Researcher: Which surface of the target does the binder cover? The target is a virulence factor domain-containing protein from Bacteria, and the binder is a 92-residue minibinder. Here are the starting sequences.

Target sequence: MATYKILYWQEVPSQIKADDGVDEITLPMPPRFMERIDLLAAKRKLQHADEYLAQWKWSEEEEREGSAEDVAEAVKAELESQAEW
Starting binder sequence: SEELKRLVEDFIDRLTAFLRSRGVKLQDFYDLLTVAKNAASVSADGALNFLQMIVESLSRELREGGKPEIADEVEEMMRKLEAKYYELAAQQ

This is the structural model for those sequences.
């Protein structure tokens, strides 16, 4: 059983952190997710340091059966499949 | 360039270690430094820009939190990185 949370910039996920009490894993999303964040920051005029940094937020923690690594990889794959860009 | 990417990645590791050695508890900034390090694998320039924003905000938080000496050190570390970064970039 692992807990996990996702770091977002507005609606875009950037990394997953998972913890099963033995290991803690931080897993980044593929590079195109950071590219998307940069694009949206420009489009939404949020490129000024304070405005940009304020958008980074962790999701609430959730639980899922599995090791931290297995859960982080599964969540990453689900987030990848949900991206429509 | 791989050299610029490694320069930024190594700096982020050194800054993270420095902050931990000084007992800085500002977890949001450690999380952002992790994002910046991952971004450096894609673009050294992009990661540097993100890092500049992180350091500006971090330095302000440290000063407001009564740690101006740590903020001074962080700012000096950043200035040294910027100088080395642009010098190396000009050679390529």
């Amino acid at each position: 059983m692992a807990t996990y949370k996702i770091l977002y910039w507005q609606e875009v996920p950037s990394q997953i952190k998972a913890d099963d009490g033995v290991d803690e894993i931080t897993l980044p999303m593929p590079p195109r997710f950071m590219e998307r964040i940069d694009l949206l920051a420009a489009k939404r005029k949020l490129q000024h340091a304070d405005e940009y940094l304020a958008q980074w937020k962790w999701s609430e923690e959730e639980e899922r059966e599995g090791s931290a690594e297995d859960v982080a990889e599964a969540v990453k794959a689900e987030l990848e499949s949900q991206a429509e860009w | 360039s791989e050299e610029l990417k490694r320069l930024v990645e190594d700096f982020i590791d050194r800054l993270t270690a420095f902050l931990r050695s000084r007992g800085v508890k500002l977890q949001d900034f450690y999380d952002l430094l992790t994002v910046a390090k991952n971004a450096a694998s894609v673009s050294a320039d992009g990661a540097l820009n993100f890092l500049q924003m992180i350091v500006e905000s971090l330095s302000r938080e440290l000063r407001e939190g009564g740690k101006p000496e740590i903020a001074d050190e962080v700012e000096e570390m950043m200035r040294k990185l910027e100088a080395k970064y642009y010098e190396l970039a000009a050679q390529q």

Modeller: It covers a mixed face of strands and helices, greasy in the middle and charged at the edges. The starting binder meets it with its second and third helices. On helix 2, binder Asp31 forms a salt bridge with target Lys17, and also hydrogen-bonds to and packs against target Trp58. Binder Leu32 and Val35 rest on target Trp56, Asn38 on Pro28, Ala39 on Met34 and Val42 on Pro31. On helix 3, binder Phe50 touches target Met34, Tyr52 and Trp56, Met53 touches Ala49 and Tyr52, and Arg60 forms a salt bridge with Asp50. All of this, structures and outcomes alike, is computed rather than measured: likely, but unverified. The starting design is the first template.

Researcher: Step 1 combines three mutations: valine 35 to phenylalanine, asparagine 38 to glutamate and arginine 60 to isoleucine. Are they tolerated without loss of affinity?

Modeller: No, predicted affinity is lost, by a large margin, and the template stays. The model no longer places the binder with confidence, so there are no new contacts to read. The old ones were Val35 on target Trp56, Asn38 on Pro28, and Arg60 paired with Asp50. Isoleucine has no charge to offer Asp50, which may be part of the problem, but the three mutations can't be separated.

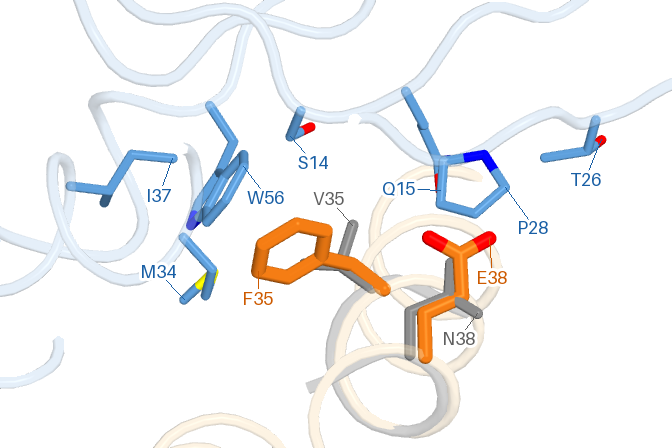
Valine 35 to phenylalanine and asparagine 38 to glutamate, laid onto the earlier design's pose, with old side chains gray, new ones orange and target residues, including Pro28, Met34 and Trp56, blue. In every panel, a dashed line is a polar contact in that particular model; the description keeps to bonds found in a majority of the models.

Researcher: Step 2 goes back to that template with valine 35 to glutamine, phenylalanine 50 to tyrosine and arginine 60 to lysine. Give me a call: keep, cut, or indifferent?

Modeller: Cut; predicted binding is far worse, and the template is unchanged. Again the model settles on no reliable placement. Lysine 60 keeps the positive charge that suits target Asp50, so preserving that charge doesn't rescue the set. Glutamine is polar where Val35 offered target Trp56 a greasy surface, a plausible contributor. Tyrosine 50 adds a hydroxyl to a ring that had touched Met34, Tyr52 and Trp56, and its share is unknown.

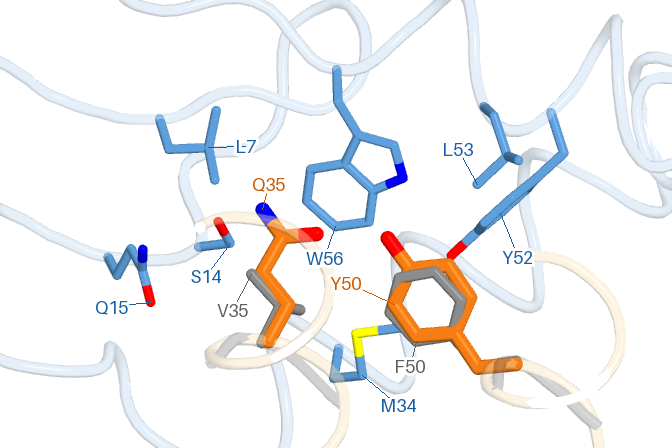
Phenylalanine 50 to tyrosine and valine 35 to glutamine, laid onto the earlier design's pose, near target Met34, Tyr52 and Trp56.

Researcher: Step 3 is aspartate 31 to glutamine with valine 35 to leucine, both on helix 2. Evaluate how the pair affects this binder compared with the template.

Modeller: It probably underperforms the template, and by a lot, so the template holds. The binding pose is too uncertain to list contacts. Before the change, binder Asp31 had the salt bridge to target Lys17 and two kinds of contact with Trp58, while Val35 sat on Trp56. Glutamine is neutral, so it can't replace the salt bridge, which may explain some of the drop. Leucine stays hydrophobic, and its effect can't be isolated here.

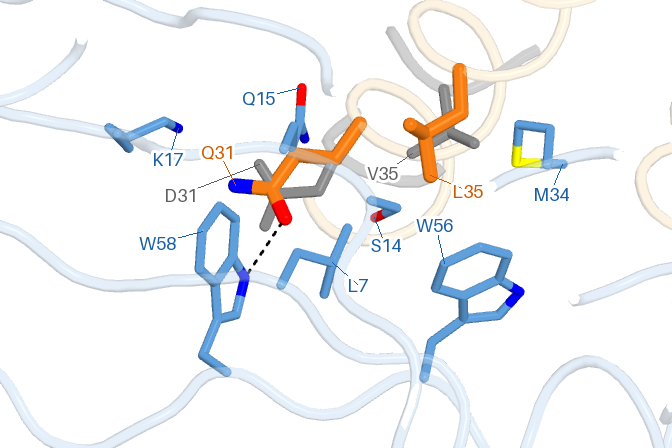
Valine 35 to leucine and aspartate 31 to glutamine, near target Lys17, Trp56 and Trp58.

Researcher: Step 4 moves to helix 3: phenylalanine 50 to glycine, methionine 53 to leucine and isoleucine 54 to asparagine. If I introduce these, does binding go down?

Modeller: Yes, it is predicted to drop sharply, and the template remains. No trustworthy pose comes back. Phe50 had covered target Met34, Tyr52 and Trp56, and Met53 had covered Ala49 and Tyr52; Ile54 only grazed Leu53. Glycine has no side chain with which to cover anything, so that loss is a likely factor, though the other two mutations came with it.

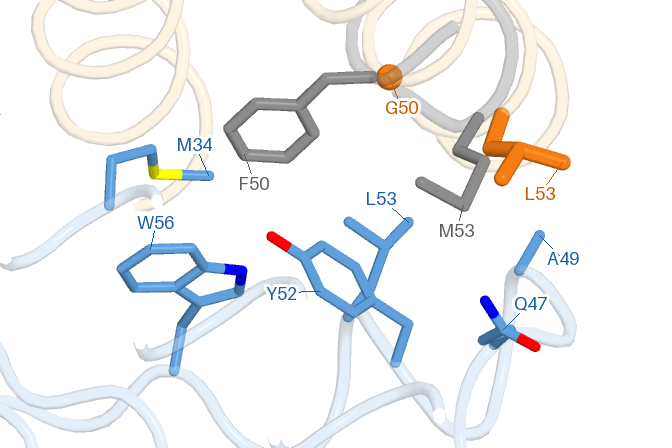
Methionine 53 to leucine and phenylalanine 50 to glycine, laid onto the earlier design's pose, near target Met34, Ala49, Tyr52 and Trp56.

Researcher: Step 5 takes the same template and makes asparagine 38 to histidine, glycine 46 to serine and phenylalanine 50 to methionine. Does this weaken binding?

Modeller: No, it is predicted to strengthen it, and this triple mutant becomes the template. Binder His38 still packs against target Pro28, and its side chain adds a hydrogen bond to the backbone of Met29. Ser46, where glycine had no steady contact, now hydrogen-bonds to target Asp38. Met50 keeps Tyr52 and Trp56 but gives up Met34. The two new polar contacts may outweigh that loss; which mutation matters most is unresolved.

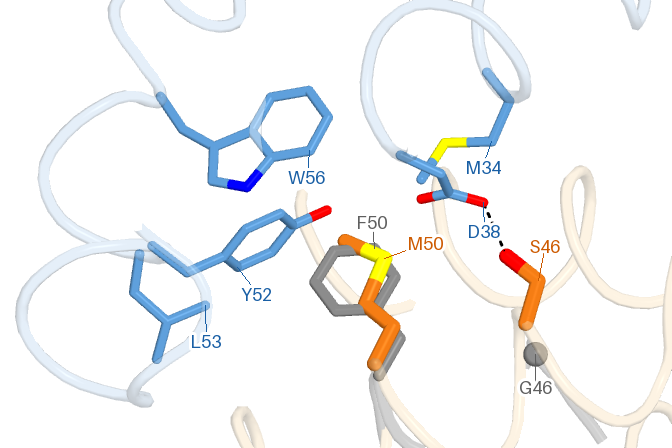
Phenylalanine 50 to methionine and glycine 46 to serine, near target Asp38, Tyr52 and Trp56.

Researcher: Step 6 puts glutamine 27 to leucine, valine 35 to glycine and alanine 39 to glutamate on the new template. Relative to it, would they be expected to raise or lower binding to the target?

Modeller: Lower it, most likely, and by a wide margin; the template stays. The predicted pose is not dependable. Val35 had been resting on target Trp56 and Ala39 on Met34, while Gln27 made only marginal contact with Lys17. Glutamate places a charge where small, nonpolar alanine met Met34, and glycine strips the side chain facing Trp56. Either could plausibly hurt, and they can't be told apart.

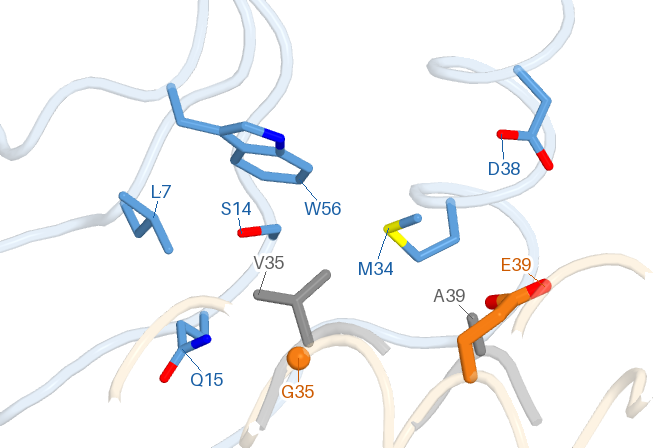
Valine 35 to glycine and alanine 39 to glutamate, near target Met34, Asp38 and Trp56.

Researcher: Step 7 revisits two recently changed positions: histidine 38 to asparagine and serine 46 to asparagine. Are they tolerated without loss of affinity?

Modeller: No, some predicted affinity is lost, and the template is kept. Binder Asn38 still packs on target Pro28 but trades the hydrogen bond to Met29's backbone for one to Gln15. Asn46 keeps the hydrogen bond to Asp38. Elsewhere, binder Ala39 loses its packing on Met34. That lost greasy contact may matter, since the polar contacts are largely exchanged rather than removed.

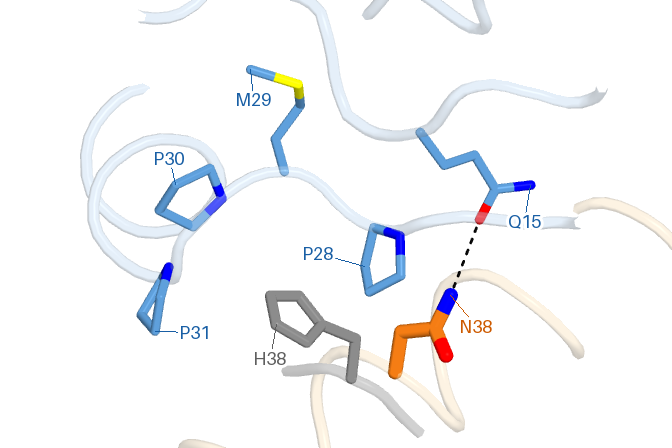
Histidine 38 to asparagine, near target Gln15, Pro28 and Met29.

Researcher: Step 8 is a single mutation on helix 2, threonine 34 to phenylalanine. Keep, cut, or indifferent?

Modeller: Indifferent; predicted binding is flat, and the template doesn't change. Thr34 made only slight contact with target Gln15 and Thr26. Phe34 packs on both and reaches Pro28 as well. The larger aromatic surface touches more of the target without a predicted gain, and the contacts don't say why.

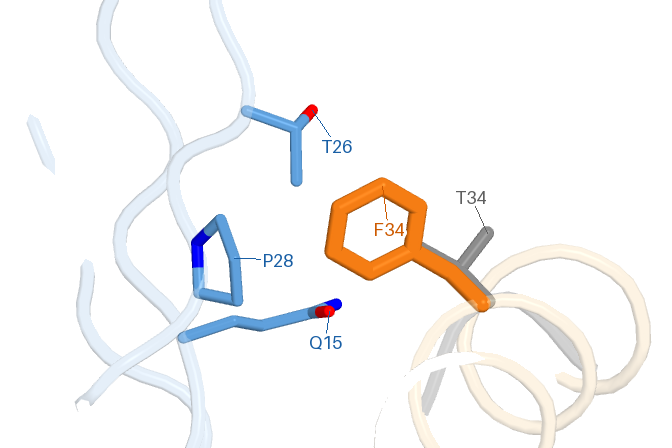
Threonine 34 to phenylalanine, near target Gln15, Thr26 and Pro28.

Researcher: Step 9 is another single mutation, lysine 5 to alanine on helix 1. Evaluate how it affects this binder compared with the template.

Modeller: It probably outperforms the template, and it is carried forward. Neither Lys5 nor Ala5 has a steady contact with the target, so the interface offers no explanation. Any benefit would have to be indirect, and the contacts can't show how.

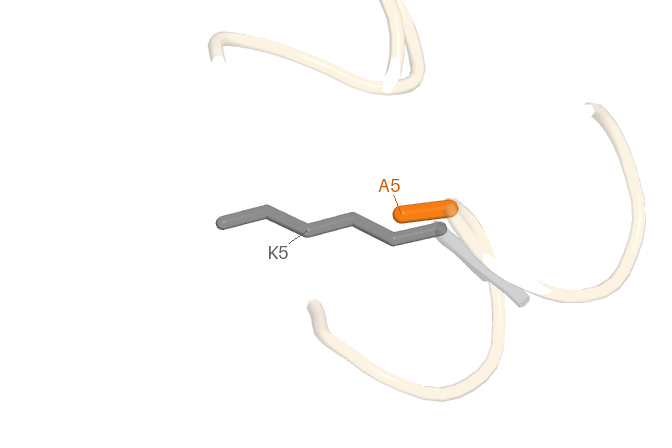
Lysine 5 to alanine on the binder, with no target residue close enough to be drawn.

Researcher: Step 10 returns alanine 5 to lysine and adds serine 41 to aspartate on helix 2. If I introduce both, does binding go down?

Modeller: No, it is predicted to go up, and the pair joins the template. Lys5 again touches nothing on the target. Asp41 now packs on target Pro31, where Ser41 had no steady contact. That added contact may help, but the pairing leaves the credit open. It also makes position 5 hard to read: alanine looked better alone, yet restoring lysine alongside Asp41 looks better still.

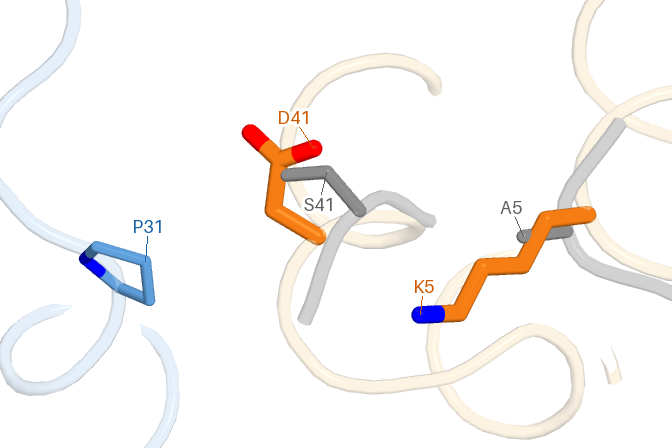
Serine 41 to aspartate and alanine 5 to lysine, with target Pro31.

Researcher: Step 11 changes three residues without steady target contacts: phenylalanine 29 to tyrosine on helix 2, leucine 48 to phenylalanine on helix 3, and lysine 67 to glutamate in a loop. Does this weaken binding?

Modeller: No, it is predicted to strengthen it, and all three enter the template. None of the new side chains gains a steady target contact either. The contacts therefore don't explain the improvement, and nothing separates the three. The lesson is modest: residues away from the interface can still shift the prediction.

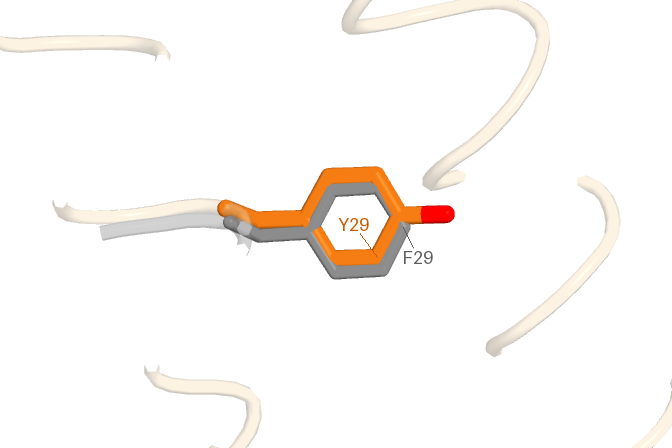
Phenylalanine 29 to tyrosine on the binder, with no target residue close enough to be drawn.

Researcher: Step 12 pairs valine 35 to proline on helix 2 with serine 57 to alanine on helix 3. Relative to the template, would that raise or lower binding?

Modeller: Lower it, most likely, so the template stands. Pro35 keeps the packing on target Trp56 and adds Leu7, and binder Thr34 gains contact with Gln15. Ala57 only skims Leu53, just as Ser57 did. The contact list grows while the prediction falls. Proline is often poorly tolerated within helices, which may be the cost here, though the serine mutation came along with it.

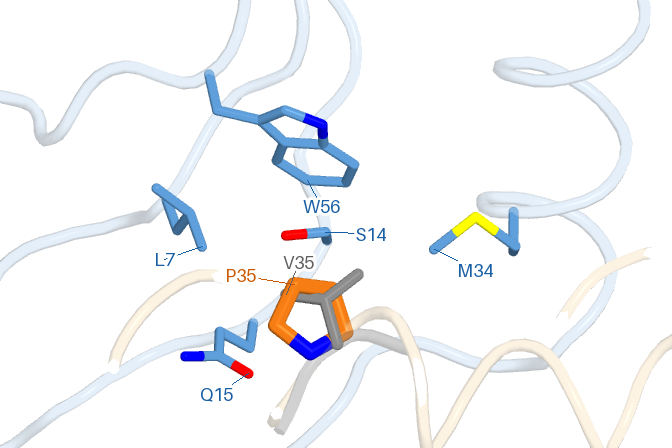
Valine 35 to proline, near target Leu7, Gln15 and Trp56.

Researcher: Step 13 makes aspartate 31 to valine, aspartate 41 to valine and serine 46 to phenylalanine. Are they tolerated without loss of affinity?

Modeller: No, predicted affinity falls steeply, and the template is retained. Val31 still packs on target Trp58 but loses both the hydrogen bond there and the salt bridge to Lys17. Val41 keeps Pro31. Phe46 exchanges the hydrogen bond to Asp38 for packing on Asp38 and Met34. Binder Thr34 gains a hydrogen bond to Gln15 and Val35 gains Met34, but Ala39 loses Met34 and Met50 loses Trp56. Losing the negative charge opposite Lys17 is a reasonable suspect, not an isolated cause.

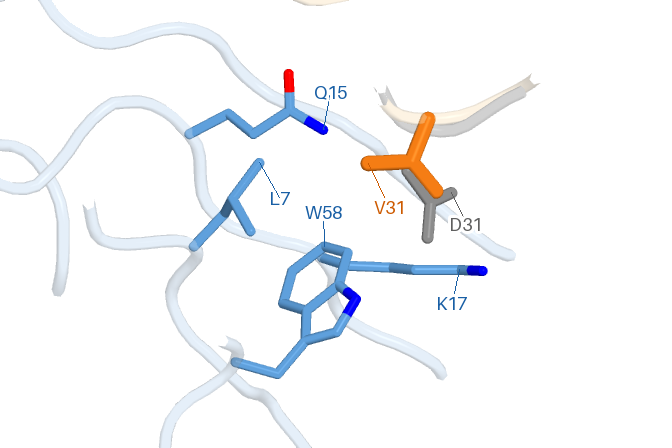
Aspartate 31 to valine, near target Lys17 and Trp58.

Researcher: Step 14 tests alanine 39 to valine alone. Keep, cut, or indifferent?

Modeller: Cut; predicted binding is much worse, and the template is unchanged. Val39 still packs on target Met34, and binder Val35 picks up Leu7. But Asp31 loses its salt bridge to Lys17 and its packing on Trp58, and Asp41 loses Pro31. Valine is bulkier than alanine, so the extra size may disturb the fit of its neighbors. Here the mutation stands alone, so the predicted drop belongs to it.

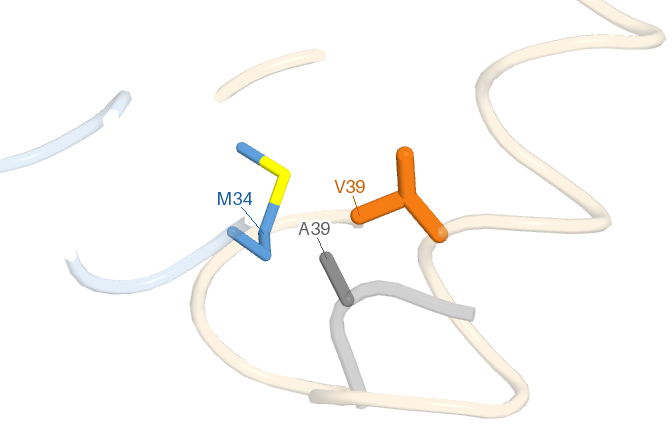
Alanine 39 to valine, with target Met34.

Researcher: Step 15 tries alanine 39 to threonine with isoleucine 54 to alanine and serine 57 to glycine. Evaluate how the set affects this binder compared with the template.

Modeller: It probably underperforms the template by a large margin, so nothing is carried over. The model can't commit to a pose. Ala39 had packed on target Met34, while Ile54 and Ser57 each made only glancing contact with Leu53. Threonine is larger and more polar than alanine, which may suit the place beside Met34 poorly, but the two helix 3 mutations could contribute.

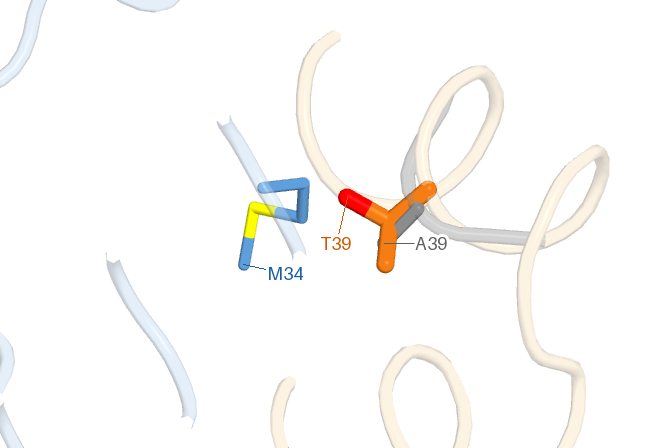
Alanine 39 to threonine, laid onto the earlier design's pose, with target Met34.

Researcher: Step 16 places two tryptophans on helix 2, aspartate 31 to tryptophan and leucine 32 to tryptophan, plus valine 42 to isoleucine. If I introduce these, does binding go down?

Modeller: Yes, a large drop is predicted, and the template survives. The pose becomes unreliable. In the template, Asp31 pairs with target Lys17 and contacts Trp58, Leu32 covers Trp56, and Val42 now touches Pro31, Met34 and Glu35. Tryptophan can't supply the charge for Lys17, and two such bulky side chains may crowd the site; the individual shares are unknown.

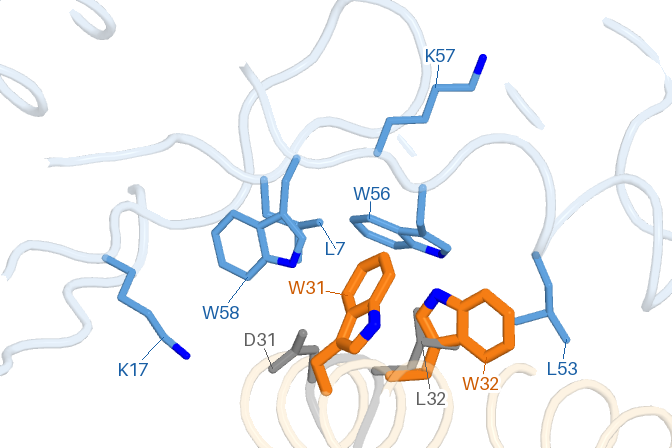
Aspartate 31 to tryptophan and leucine 32 to tryptophan, near target Lys17, Trp56 and Trp58.

Researcher: Step 17 is serine 46 to isoleucine on its own. Does it weaken binding?

Modeller: Yes, it is predicted to, and the template stays. Ile46 packs on target Met34 and Asp38, but the hydrogen bond to Asp38 is gone. Binder Asp41 also loses Pro31, and Val42 loses Met34. Isoleucine's side chain can't hydrogen-bond, so a greasy group facing a charged aspartate is probably a poor exchange.

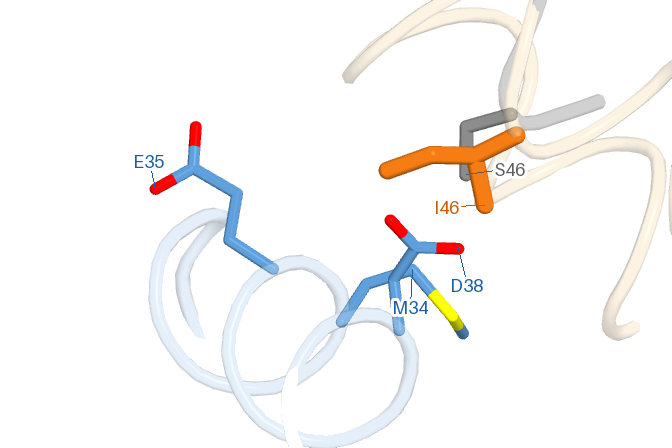
Serine 46 to isoleucine, near target Met34, Glu35 and Asp38.

Researcher: Step 18 stays on helix 3 with methionine 53 to leucine, glutamate 56 to aspartate and serine 57 to proline. Relative to the template, would they raise or lower binding?

Modeller: Lower it, most likely, leaving the template as it was. Leu53 keeps target Ala49 and Tyr52 but loses the target's own Leu53. Asp56 loses the faint contact Glu56 had with Ala49. Pro57 gains packing on Ala49 and Leu53. As at position 35, a proline within a helix may carry a cost that added contacts don't repay, but the three mutations remain entangled.

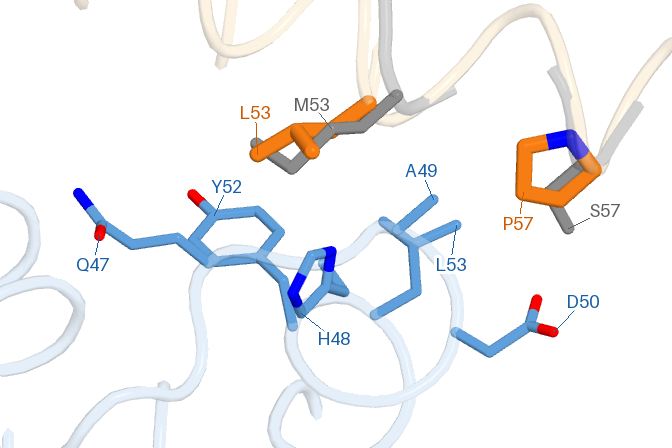
Methionine 53 to leucine and serine 57 to proline, near target Ala49, Tyr52 and Leu53.

Researcher: Step 19 combines valine 42 to threonine, methionine 50 to phenylalanine and serine 57 to alanine. Are they tolerated without loss of affinity?

Modeller: No, predicted affinity is lost, and the template holds. Phe50 regains target Met34 and adds Leu53 while keeping Tyr52 and Trp56. Thr42 keeps Pro31 and Glu35 but loses Met34, and Ala57 still barely reaches Leu53. Binder Val35 gains Gln15, while Asp41 loses Pro31. Threonine is more polar than valine, which may weaken the greasy contact with Met34. The wider reach of Phe50 doesn't compensate.

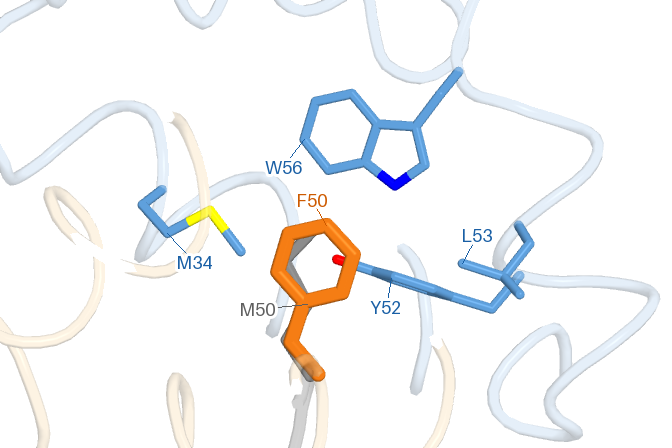
Methionine 50 to phenylalanine, near target Met34, Tyr52, Leu53 and Trp56.

Researcher: Which design is best overall, then?

Modeller: The template that emerged from step 11, predicted to bind far better than the starting design. It carries tyrosine 29, histidine 38, aspartate 41, serine 46, phenylalanine 48, methionine 50 and glutamate 67, with lysine back at position 5.

Final binder sequence: SEELKRLVEDFIDRLTAFLRSRGVKLQDYYDLLTVAKHAADVSADSAFNMLQMIVESLSRELREGGEPEIADEVEEMMRKLEAKYYELAAQQ

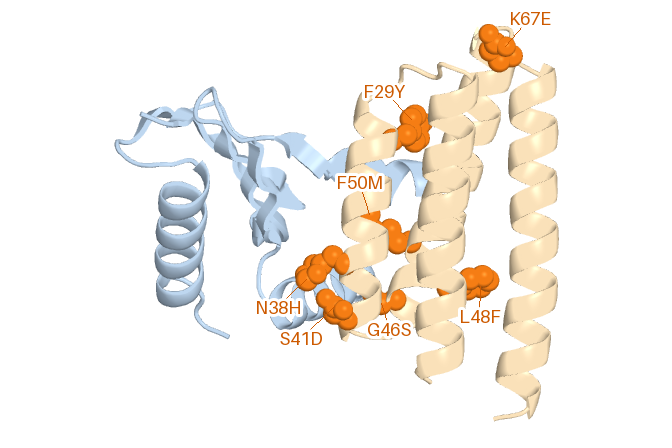
The whole final complex, with the target pale blue, the binder pale orange and the side chains that differ from the start shown as orange spheres.

Researcher: What does this target want from a binder?

Modeller: The predictions favor charge at the two ends of the interface. An acidic residue at binder position 31 suits target Lys17 and Trp58; glutamine, valine and tryptophan all coincide with large predicted losses, though never alone. Arginine at 60 pairs with target Asp50, and neither isoleucine nor lysine succeeds there, again in company.

Between those ends, the predictions favor fitted, mostly greasy side chains. Leu32 and Val35 cover target Trp56, and every set that replaces valine 35 fares worse. Val42 serves Pro31, Met34 and Glu35. Met50 and Met53 cover the patch around Tyr52, where glycine at 50 is best avoided. Position 39 should stay small: valine alone is predicted to be costly, and the sets with glutamate or threonine fail too.

Polar groups have their place as well. Serine 46 suits target Asp38, and isoleucine alone is predicted to be worse. Histidine 38 sits well on Pro28, and aspartate 41 on Pro31, though both arrived with other mutations.

Finally, avoid judging a mutation by how much it touches. Phenylalanine 34 adds contacts for no predicted gain, and the set with proline 35 adds them at a predicted loss. Meanwhile, the changes at 29, 48 and 67 improve the prediction together without touching the target, for reasons the contacts leave open.